# Reading a nanobody interface on an archaeal KEOPS subunit

The site on this archaeal KEOPS complex subunit poses a mixed chemical problem. Its helices and loops place greasy and aromatic side chains beside serines, acidic groups and exposed backbone, so a binder must cover nonpolar surface without stranding polar groups. The structures and outcomes here are computed rather than measured, and real binding may differ.

Target: MKVKEVKAVIELKVPCPEVVFSSINPEIREPPTDRYTGKLKKDKGKVTFEFKAKDLVAFRAAINAYIRWVRSICEIYDIYLKEGLK

Starting nanobody: QVQLVESGGGLVQAGGSLRLSCAASGFISDDSIIAWYRQAPGKEREWVAAIRGGGDITRYADSVKGRFTISRDNAKNTVYLQMNSLKPEDTAVYYCNVAQFLNVPNVPQYWGQGTQVTVSA

The predicted pose of the binder on its target:
């Protein structure tokens, strides 16, 4: 018994949707494996991931990688916005 | 490719006001962060205030909240720092900075030459 396909739509409200999109979009369009595909969309105040994966392992790996990346970008951005440069 | 020129500094008595300008040349994205810093003699540079390139979010250091206002011209190429109720401890060279957020991790930064603000008792 196996999971045949995983589809997900993940909407993230972020302070910097343009920089998130520009930073991640080249990579998500060229995934390192054929076990998933993804698209990234930007809108005012948010980004949306659309994933399609062949199995749960591939899905979990993709989500972990990209959501962590978004968090890192936003954390860097918040530092500049709230505390400035040292 | 972004060049910044500050102006509007000078000598003012405590309780007075000054308006600093930062004129930018070149493109600044809506996600970029434009900030004012200051440095007094013998001290480290201190962040003062920041505004997003799109003008929608502002932030202030605790030491200037309620006294300073950062704003951006609708034409997007000039940022202002209105400084009210000035105190002698506000004496410093004030610098404009742009952190150009086009993509991470490359965040180029641009600095102006600074403008002197001196507040006398």
């Amino acid at each position: 018994m196996k999971v045949k396909e995983v589809k997900a739509v993940i909407e993230l409200k972020v302070p910097c949707p343009e920089v998130v999109f520009s930073s991640i979009n080249p990579e998500i369009r060229e995934p390192p494996t054929d076990r998933y595909t993804g698209k990234l969309k930007k809108d005012k105040g948010k980004v949306t991931f659309e994933f399609k994966a062949k199995d749960l392992v591939a899905f979990r790996a993709a989500i972990n990688a990209y959501i962590r990346w978004v968090r890192s970008i936003c954390e860097i951005y918040d530092i500049y916005l709230k505390e400035g440069l040292k | 490719q972004v060049q910044l020129v500050e102006s509007g500094g000078g000598l003012v008595q405590a309780g007075g006001s000054l308006r600093l300008s930062c004129a930018a040349s070149g493109f600044i994205s809506d996600d970029s962060i434009i900030a004012w810093y200051r440095q007094a003699p013998g001290k480290e540079r201190e962040w003062v205030a920041a505004i997003r390139g799109g003008g929608d979010i502002t932030r202030y250091a605790d030491s200037v909240k309620g006294r300073f206002t950062i704003s951006r011209d609708n034409a997007k190429n000039t940022v202002y720092l209105q400084m009210n109720s000035l105190k002698p401890e506000d004496t410093a060279v004030y610098y404009c900075n742009v952190a150009q957020f086009l993509n991470v991790p490359n965040v180029p930064q641009y600095w102006g030459q600074g403008t002197q603000v001196t507040v006398s008792a």

Numbering is sequential along each chain, not by an antibody scheme. Every substitution is in the binder and is made on the best design so far.

## CDR loops against the target's helices

Is binding to the target enhanced by the Asn103→Arg variant?

Prediction: No, diminished. In CDR3, Asn103 rests against the target's Ser22 and Ser23. A long, charged arginine may suit these small neutral residues poorly, but the variant has no reliable placement to confirm this.

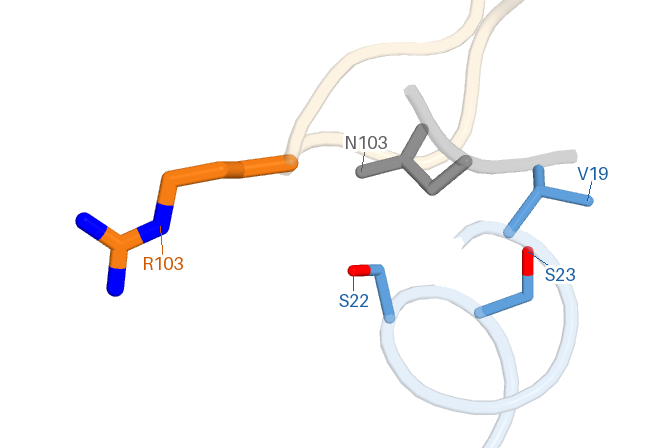
Asn103→Arg overlaid on the earlier pose near target Val19, Ser22 and Ser23, with the old side chain gray, the new one orange and the target blue. Only one of the repeated predictions is pictured each time, with dashes for its possible hydrogen bonds; a bond that most other predictions lack is treated as absent in the text.

Does Ile33→Gly/Arg52→Phe/Leu102→His/Val104→Pro help or hurt?

Prediction: Neither, so the starting design stays. The binder shifts, and gains appear to offset losses. In CDR2, Phe52 trades arginine's hydrogen bonds to target Pro15 and Tyr77 for packing on Val19, Tyr77, Tyr80 and Leu81. In CDR1, Gly33 gives up side-chain packing but bonds through its backbone to target Tyr80. His102 gains a backbone hydrogen bond to target Ser23, while Pro104, lacking an amide hydrogen, loses one.

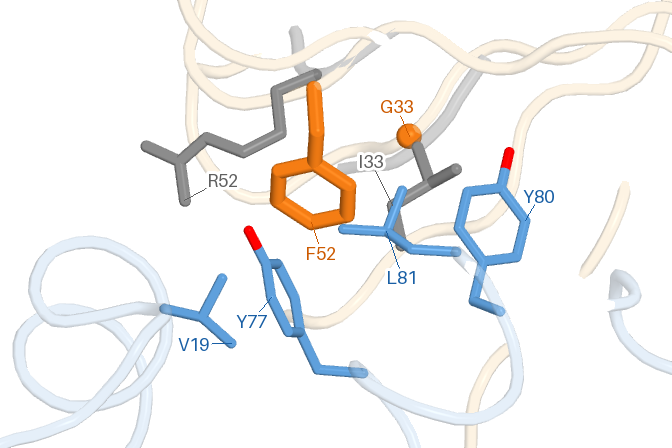
Arg52→Phe and Ile33→Gly, with the old binder overlaid on the new pose, near target Val19, Tyr77, Tyr80 and Leu81.

Is the Ile33→Tyr variant affinity-enhancing, affinity-reducing or neutral?

Prediction: Affinity-reducing. Ile33 lies against the target's Tyr77, Tyr80 and Leu81. The variant's position is uncertain, but a rigid ring plausibly crowds this patch.

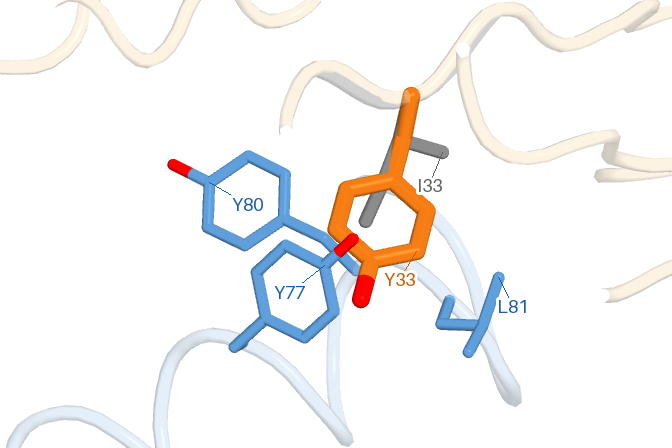
Ile33→Tyr overlaid on the earlier pose near target Tyr77, Tyr80 and Leu81.

Would Ile33→Trp be expected to raise or lower binding?

Prediction: Lower it, most likely. Tryptophan brings a still larger ring to the same patch, and again no dependable pose emerges. Together, these variants suggest limited room for aromatic bulk.

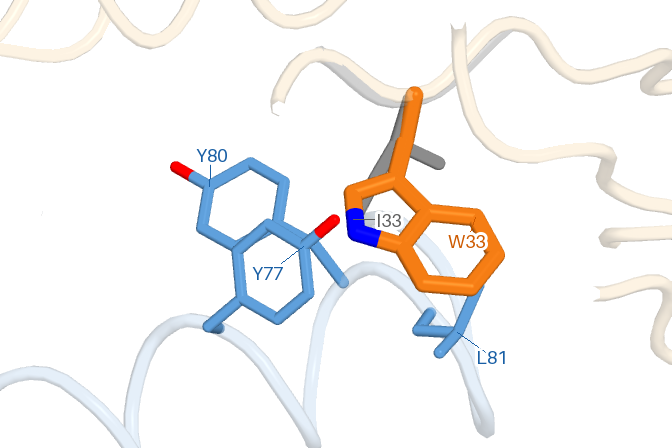
Ile33→Trp overlaid on the earlier pose near target Tyr77, Tyr80 and Leu81.

## Along the CDR3 loop

Does Asn103→Tyr leave the binder's affinity intact?

Prediction: Yes, affinity is intact. Tyrosine keeps the contact with target Ser23 but loses Ser22. Since a large ring is tolerated, size alone is unlikely to explain the arginine result.

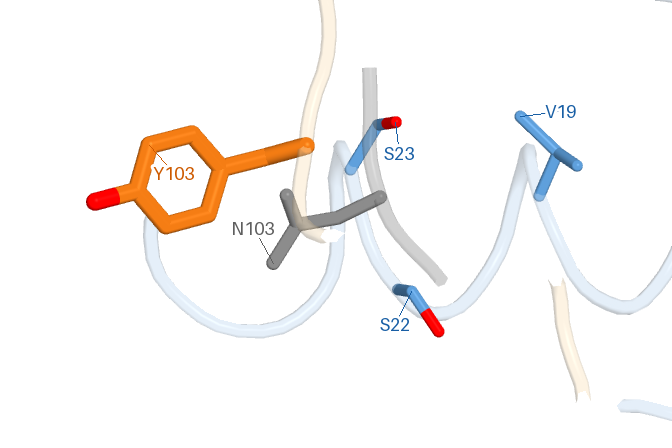
Asn103→Tyr near target Val19, Ser22 and Ser23.

Were the binder to carry Leu102→Phe, how would it fare?

Prediction: Likely on par with the best design so far. Leu102 only grazes target Val19 and Ser22, so there may be little to lose. The phenylalanine variant cannot be placed with confidence.

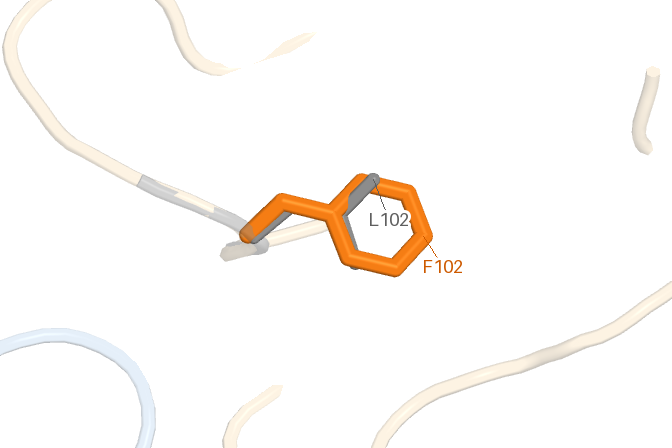
Leu102→Phe, with no target residue close enough to be drawn.

Is binding enhanced by the Asn103→Met variant?

Prediction: No, essentially unaltered. A flexible, nonpolar chain replaces the amide beside target Ser22 and Ser23, though its contacts remain uncertain. The starting design is still the best so far.

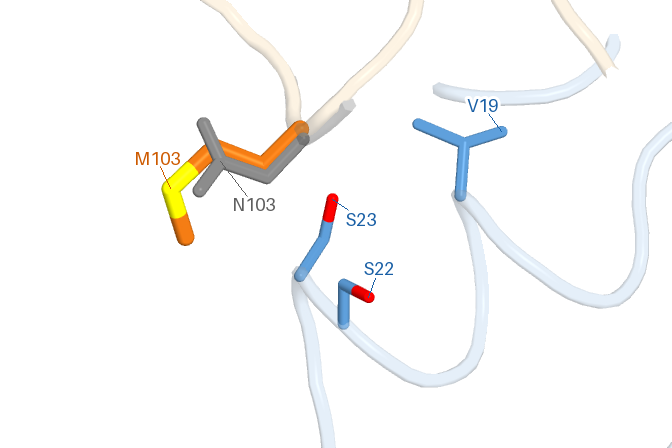
Asn103→Met near target Val19, Ser22 and Ser23.

Does Phe101→Asp help or hurt?

Prediction: Hurts. The Phe101 ring bridges target Val19, Tyr77 and Tyr80. The variant has no trustworthy pose, but aspartate presumably leaves that surface uncovered and puts a charge where shedding water is costly.

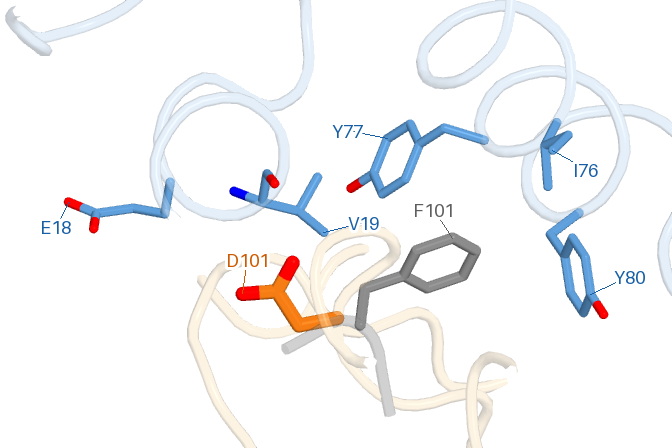
Phe101→Asp overlaid on the earlier pose near target Glu18, Val19, Ile76, Tyr77 and Tyr80.

Is the Val107→Ile variant affinity-enhancing, affinity-reducing or neutral?

Prediction: Affinity-enhancing, and it becomes the best design so far. Both side chains pack against target Tyr80. With the partner unchanged, the extra carbon may simply cover that ring more fully.

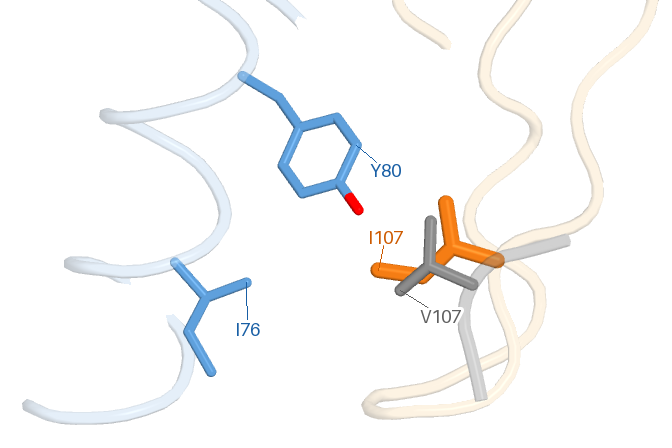
Val107→Ile near target Ile76 and Tyr80.

Would Val104→Ile be expected to raise or lower binding?

Prediction: Neither, and it is not kept. Isoleucine retains valine's backbone hydrogen bond to target Ser23 and its packing on Ile73, while also reaching Val19 and Ile76. Wider contact does not guarantee a better outcome.

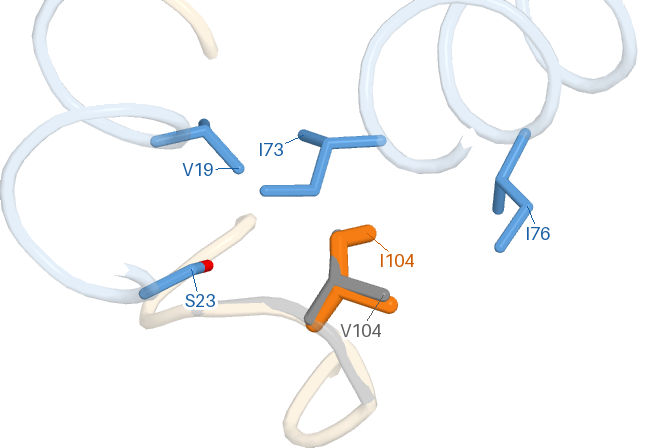
Val104→Ile near target Val19, Ser23, Ile73 and Ile76.

## CDR1 and the start of a target helix

Does Asp31→Glu/Ile33→Met/Val104→Ile/Pro105→Arg leave affinity intact?

Prediction: No, affinity actually increases greatly, and all four substitutions are carried forward. Glu31 keeps aspartate's hydrogen bonds, including those to the backbone of target Glu18 and Val19, and adds packing on Pro17. Met33 covers the same Tyr77, Tyr80 and Leu81 patch as isoleucine. Ile104 extends from target Ile73 to Val19, Ser23, Ile76 and Tyr77, while position 105 makes no lasting contact before or after.

Elsewhere, Leu102 gains a backbone hydrogen bond to target Ser22, and Ala99 leaves target Tyr80. No single substitution can take the credit, and Val104→Ile alone was predicted to be neutral.

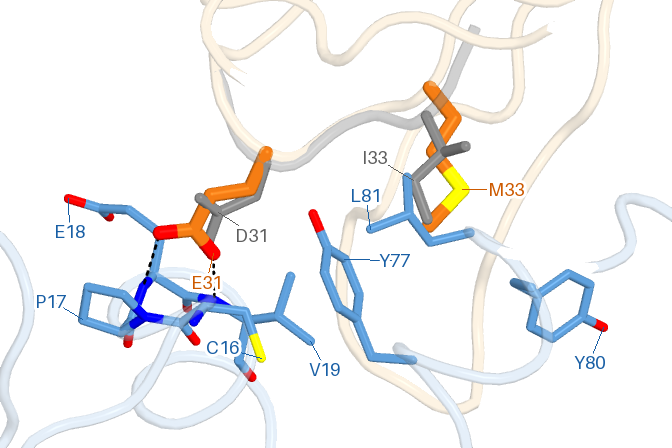
Asp31→Glu and Ile33→Met near target Cys16, Pro17, Glu18, Val19, Tyr77, Tyr80 and Leu81.

Were the binder to carry Glu31→Gln, how would it fare?

Prediction: Likely far worse than the best design so far. Glutamine keeps the hydrogen bonds but loses packing on target Pro17 and Val19. The backbone amides at the start of a helix favor a negative partner, so a neutral side chain probably caps this one less well.

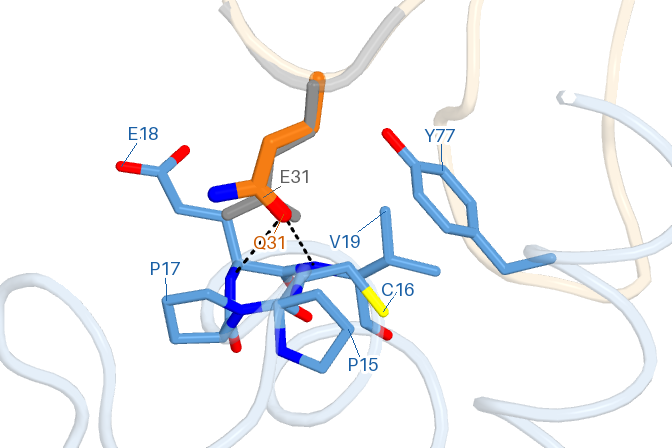
Glu31→Gln near target Pro15, Cys16, Pro17, Glu18, Val19 and Tyr77.

## The base and tip of CDR3

Is binding enhanced by the Asn97→Gly variant?

Prediction: No, greatly diminished. Asn97 has no persistent contact with the target and the variant's pose is unresolved, so contacts offer no explanation. Glycine might loosen the base of the loop.

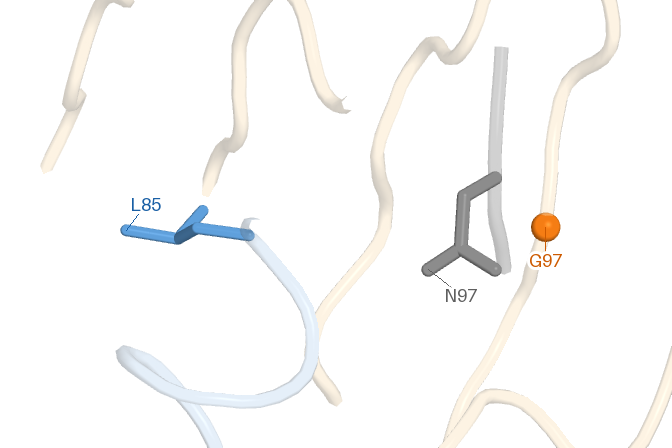
Asn97→Gly near target Leu85.

Does Asn103→Gln help or hurt?

Prediction: Hurts, badly. The longer amide still touches target Ser22 but loses Ser23, and neighboring Ile104 also stops packing on that serine. A small extension may be enough to disturb how this stretch of loop sits.

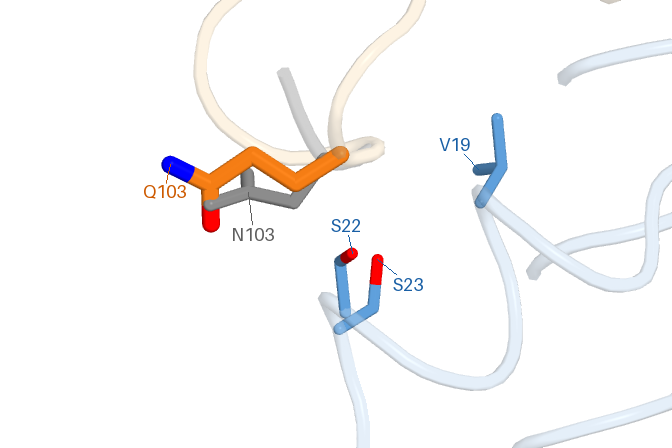
Asn103→Gln near target Val19, Ser22 and Ser23.

Is the Pro108→Ile variant affinity-enhancing, affinity-reducing or neutral?

Prediction: Affinity-enhancing, and it is carried forward. Neither residue holds a contact with the target, although the binder's Arg52 now packs on target Leu81. Removing proline's backbone constraint may let CDR3 settle better, but the contacts do not establish this.

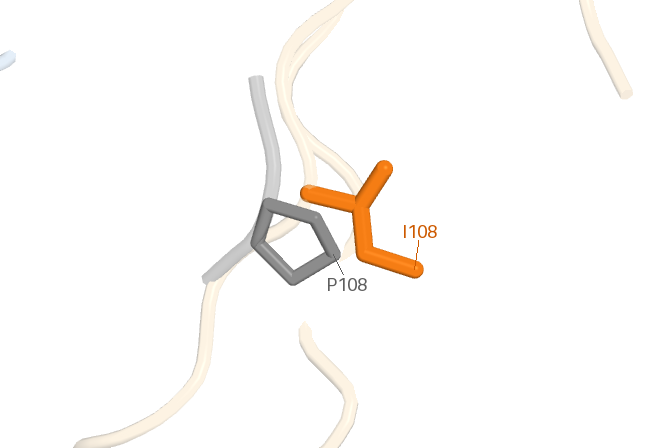
Pro108→Ile, with no target residue close enough to be drawn.

Would Ala99→Tyr be expected to raise or lower binding?

Prediction: Lower it sharply, most likely. Ala99 now touches target Leu85, whereas tyrosine packs on Tyr80 and forms a backbone hydrogen bond to it. Despite some gains elsewhere, Met33 loses target Tyr77, framework Tyr37 loses its bond to the Leu85 backbone, and Trp47 loses Lys82. The ring seems to push the surrounding interface out of register.

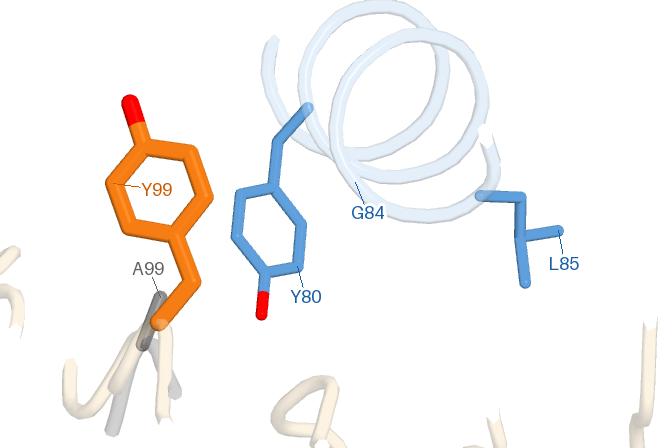
Ala99→Tyr near target Tyr80, Gly84 and Leu85.

Does Phe101→Val leave affinity intact?

Prediction: No, affinity drops steeply. Valine keeps target Val19 but no longer reaches Tyr77 or Tyr80. Taken with the aspartate variant, this suggests the position needs a ring's reach as well as nonpolar character.

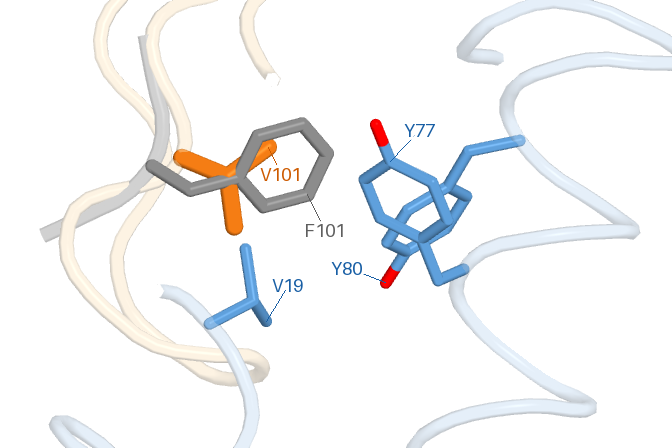
Phe101→Val near target Val19, Tyr77 and Tyr80.

Were the binder to carry Asn103→Leu, how would it fare?

Prediction: Likely far worse than the best design so far. Leucine keeps only target Ser22, while Leu102 loses its backbone bond to that serine and Glu31 loses packing on target Val19. Tyrosine and methionine were tolerated here in the starting design, so the improved loop may depend more on asparagine's exact fit.

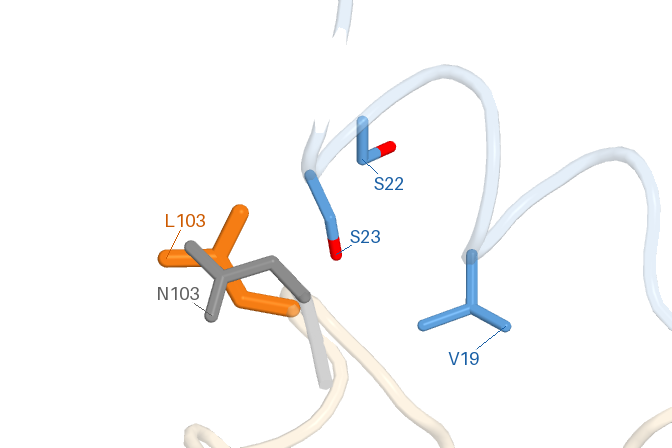
Asn103→Leu near target Val19, Ser22 and Ser23.

## The whole interface

The best design overall carries Asp31→Glu/Ile33→Met/Val104→Ile/Pro105→Arg/Val107→Ile/Pro108→Ile. It has a confidently modelled interface and is predicted to bind far better than the starting nanobody.

Final design: QVQLVESGGGLVQAGGSLRLSCAASGFISDESMIAWYRQAPGKEREWVAAIRGGGDITRYADSVKGRFTISRDNAKNTVYLQMNSLKPEDTAVYYCNVAQFLNIRNIIQYWGQGTQVTVSA

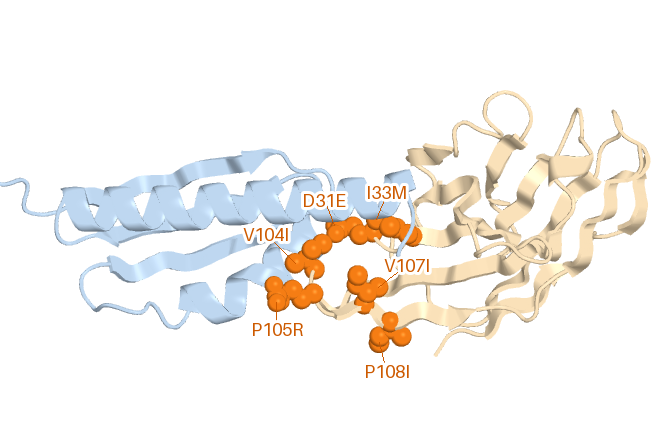
The final complex, with the target pale blue, the binder pale orange and side chains that differ from the start as orange spheres.

The predictions favor nonpolar cover for the target's Val19, Tyr77, Tyr80 and Leu81, supplied by the binder's Phe101, a nonaromatic chain such as Met33, and Ile107. They also favor an acidic residue at binder position 31, facing the backbone of target Glu18 and Val19, and Asn103 beside the serines. Arg52 and the backbones of Leu102 and Ile104 supply further hydrogen bonds, while framework Tyr37 and Trp47 hold the target's tail. Away from direct contact, Asn97 and Ile108 are preferred.

The changes to avoid, by these predictions, are large rings at binder positions 33 and 99, a small or charged residue at 101, loss of the charge at 31, glycine at 97, and arginine, glutamine or leucine at 103.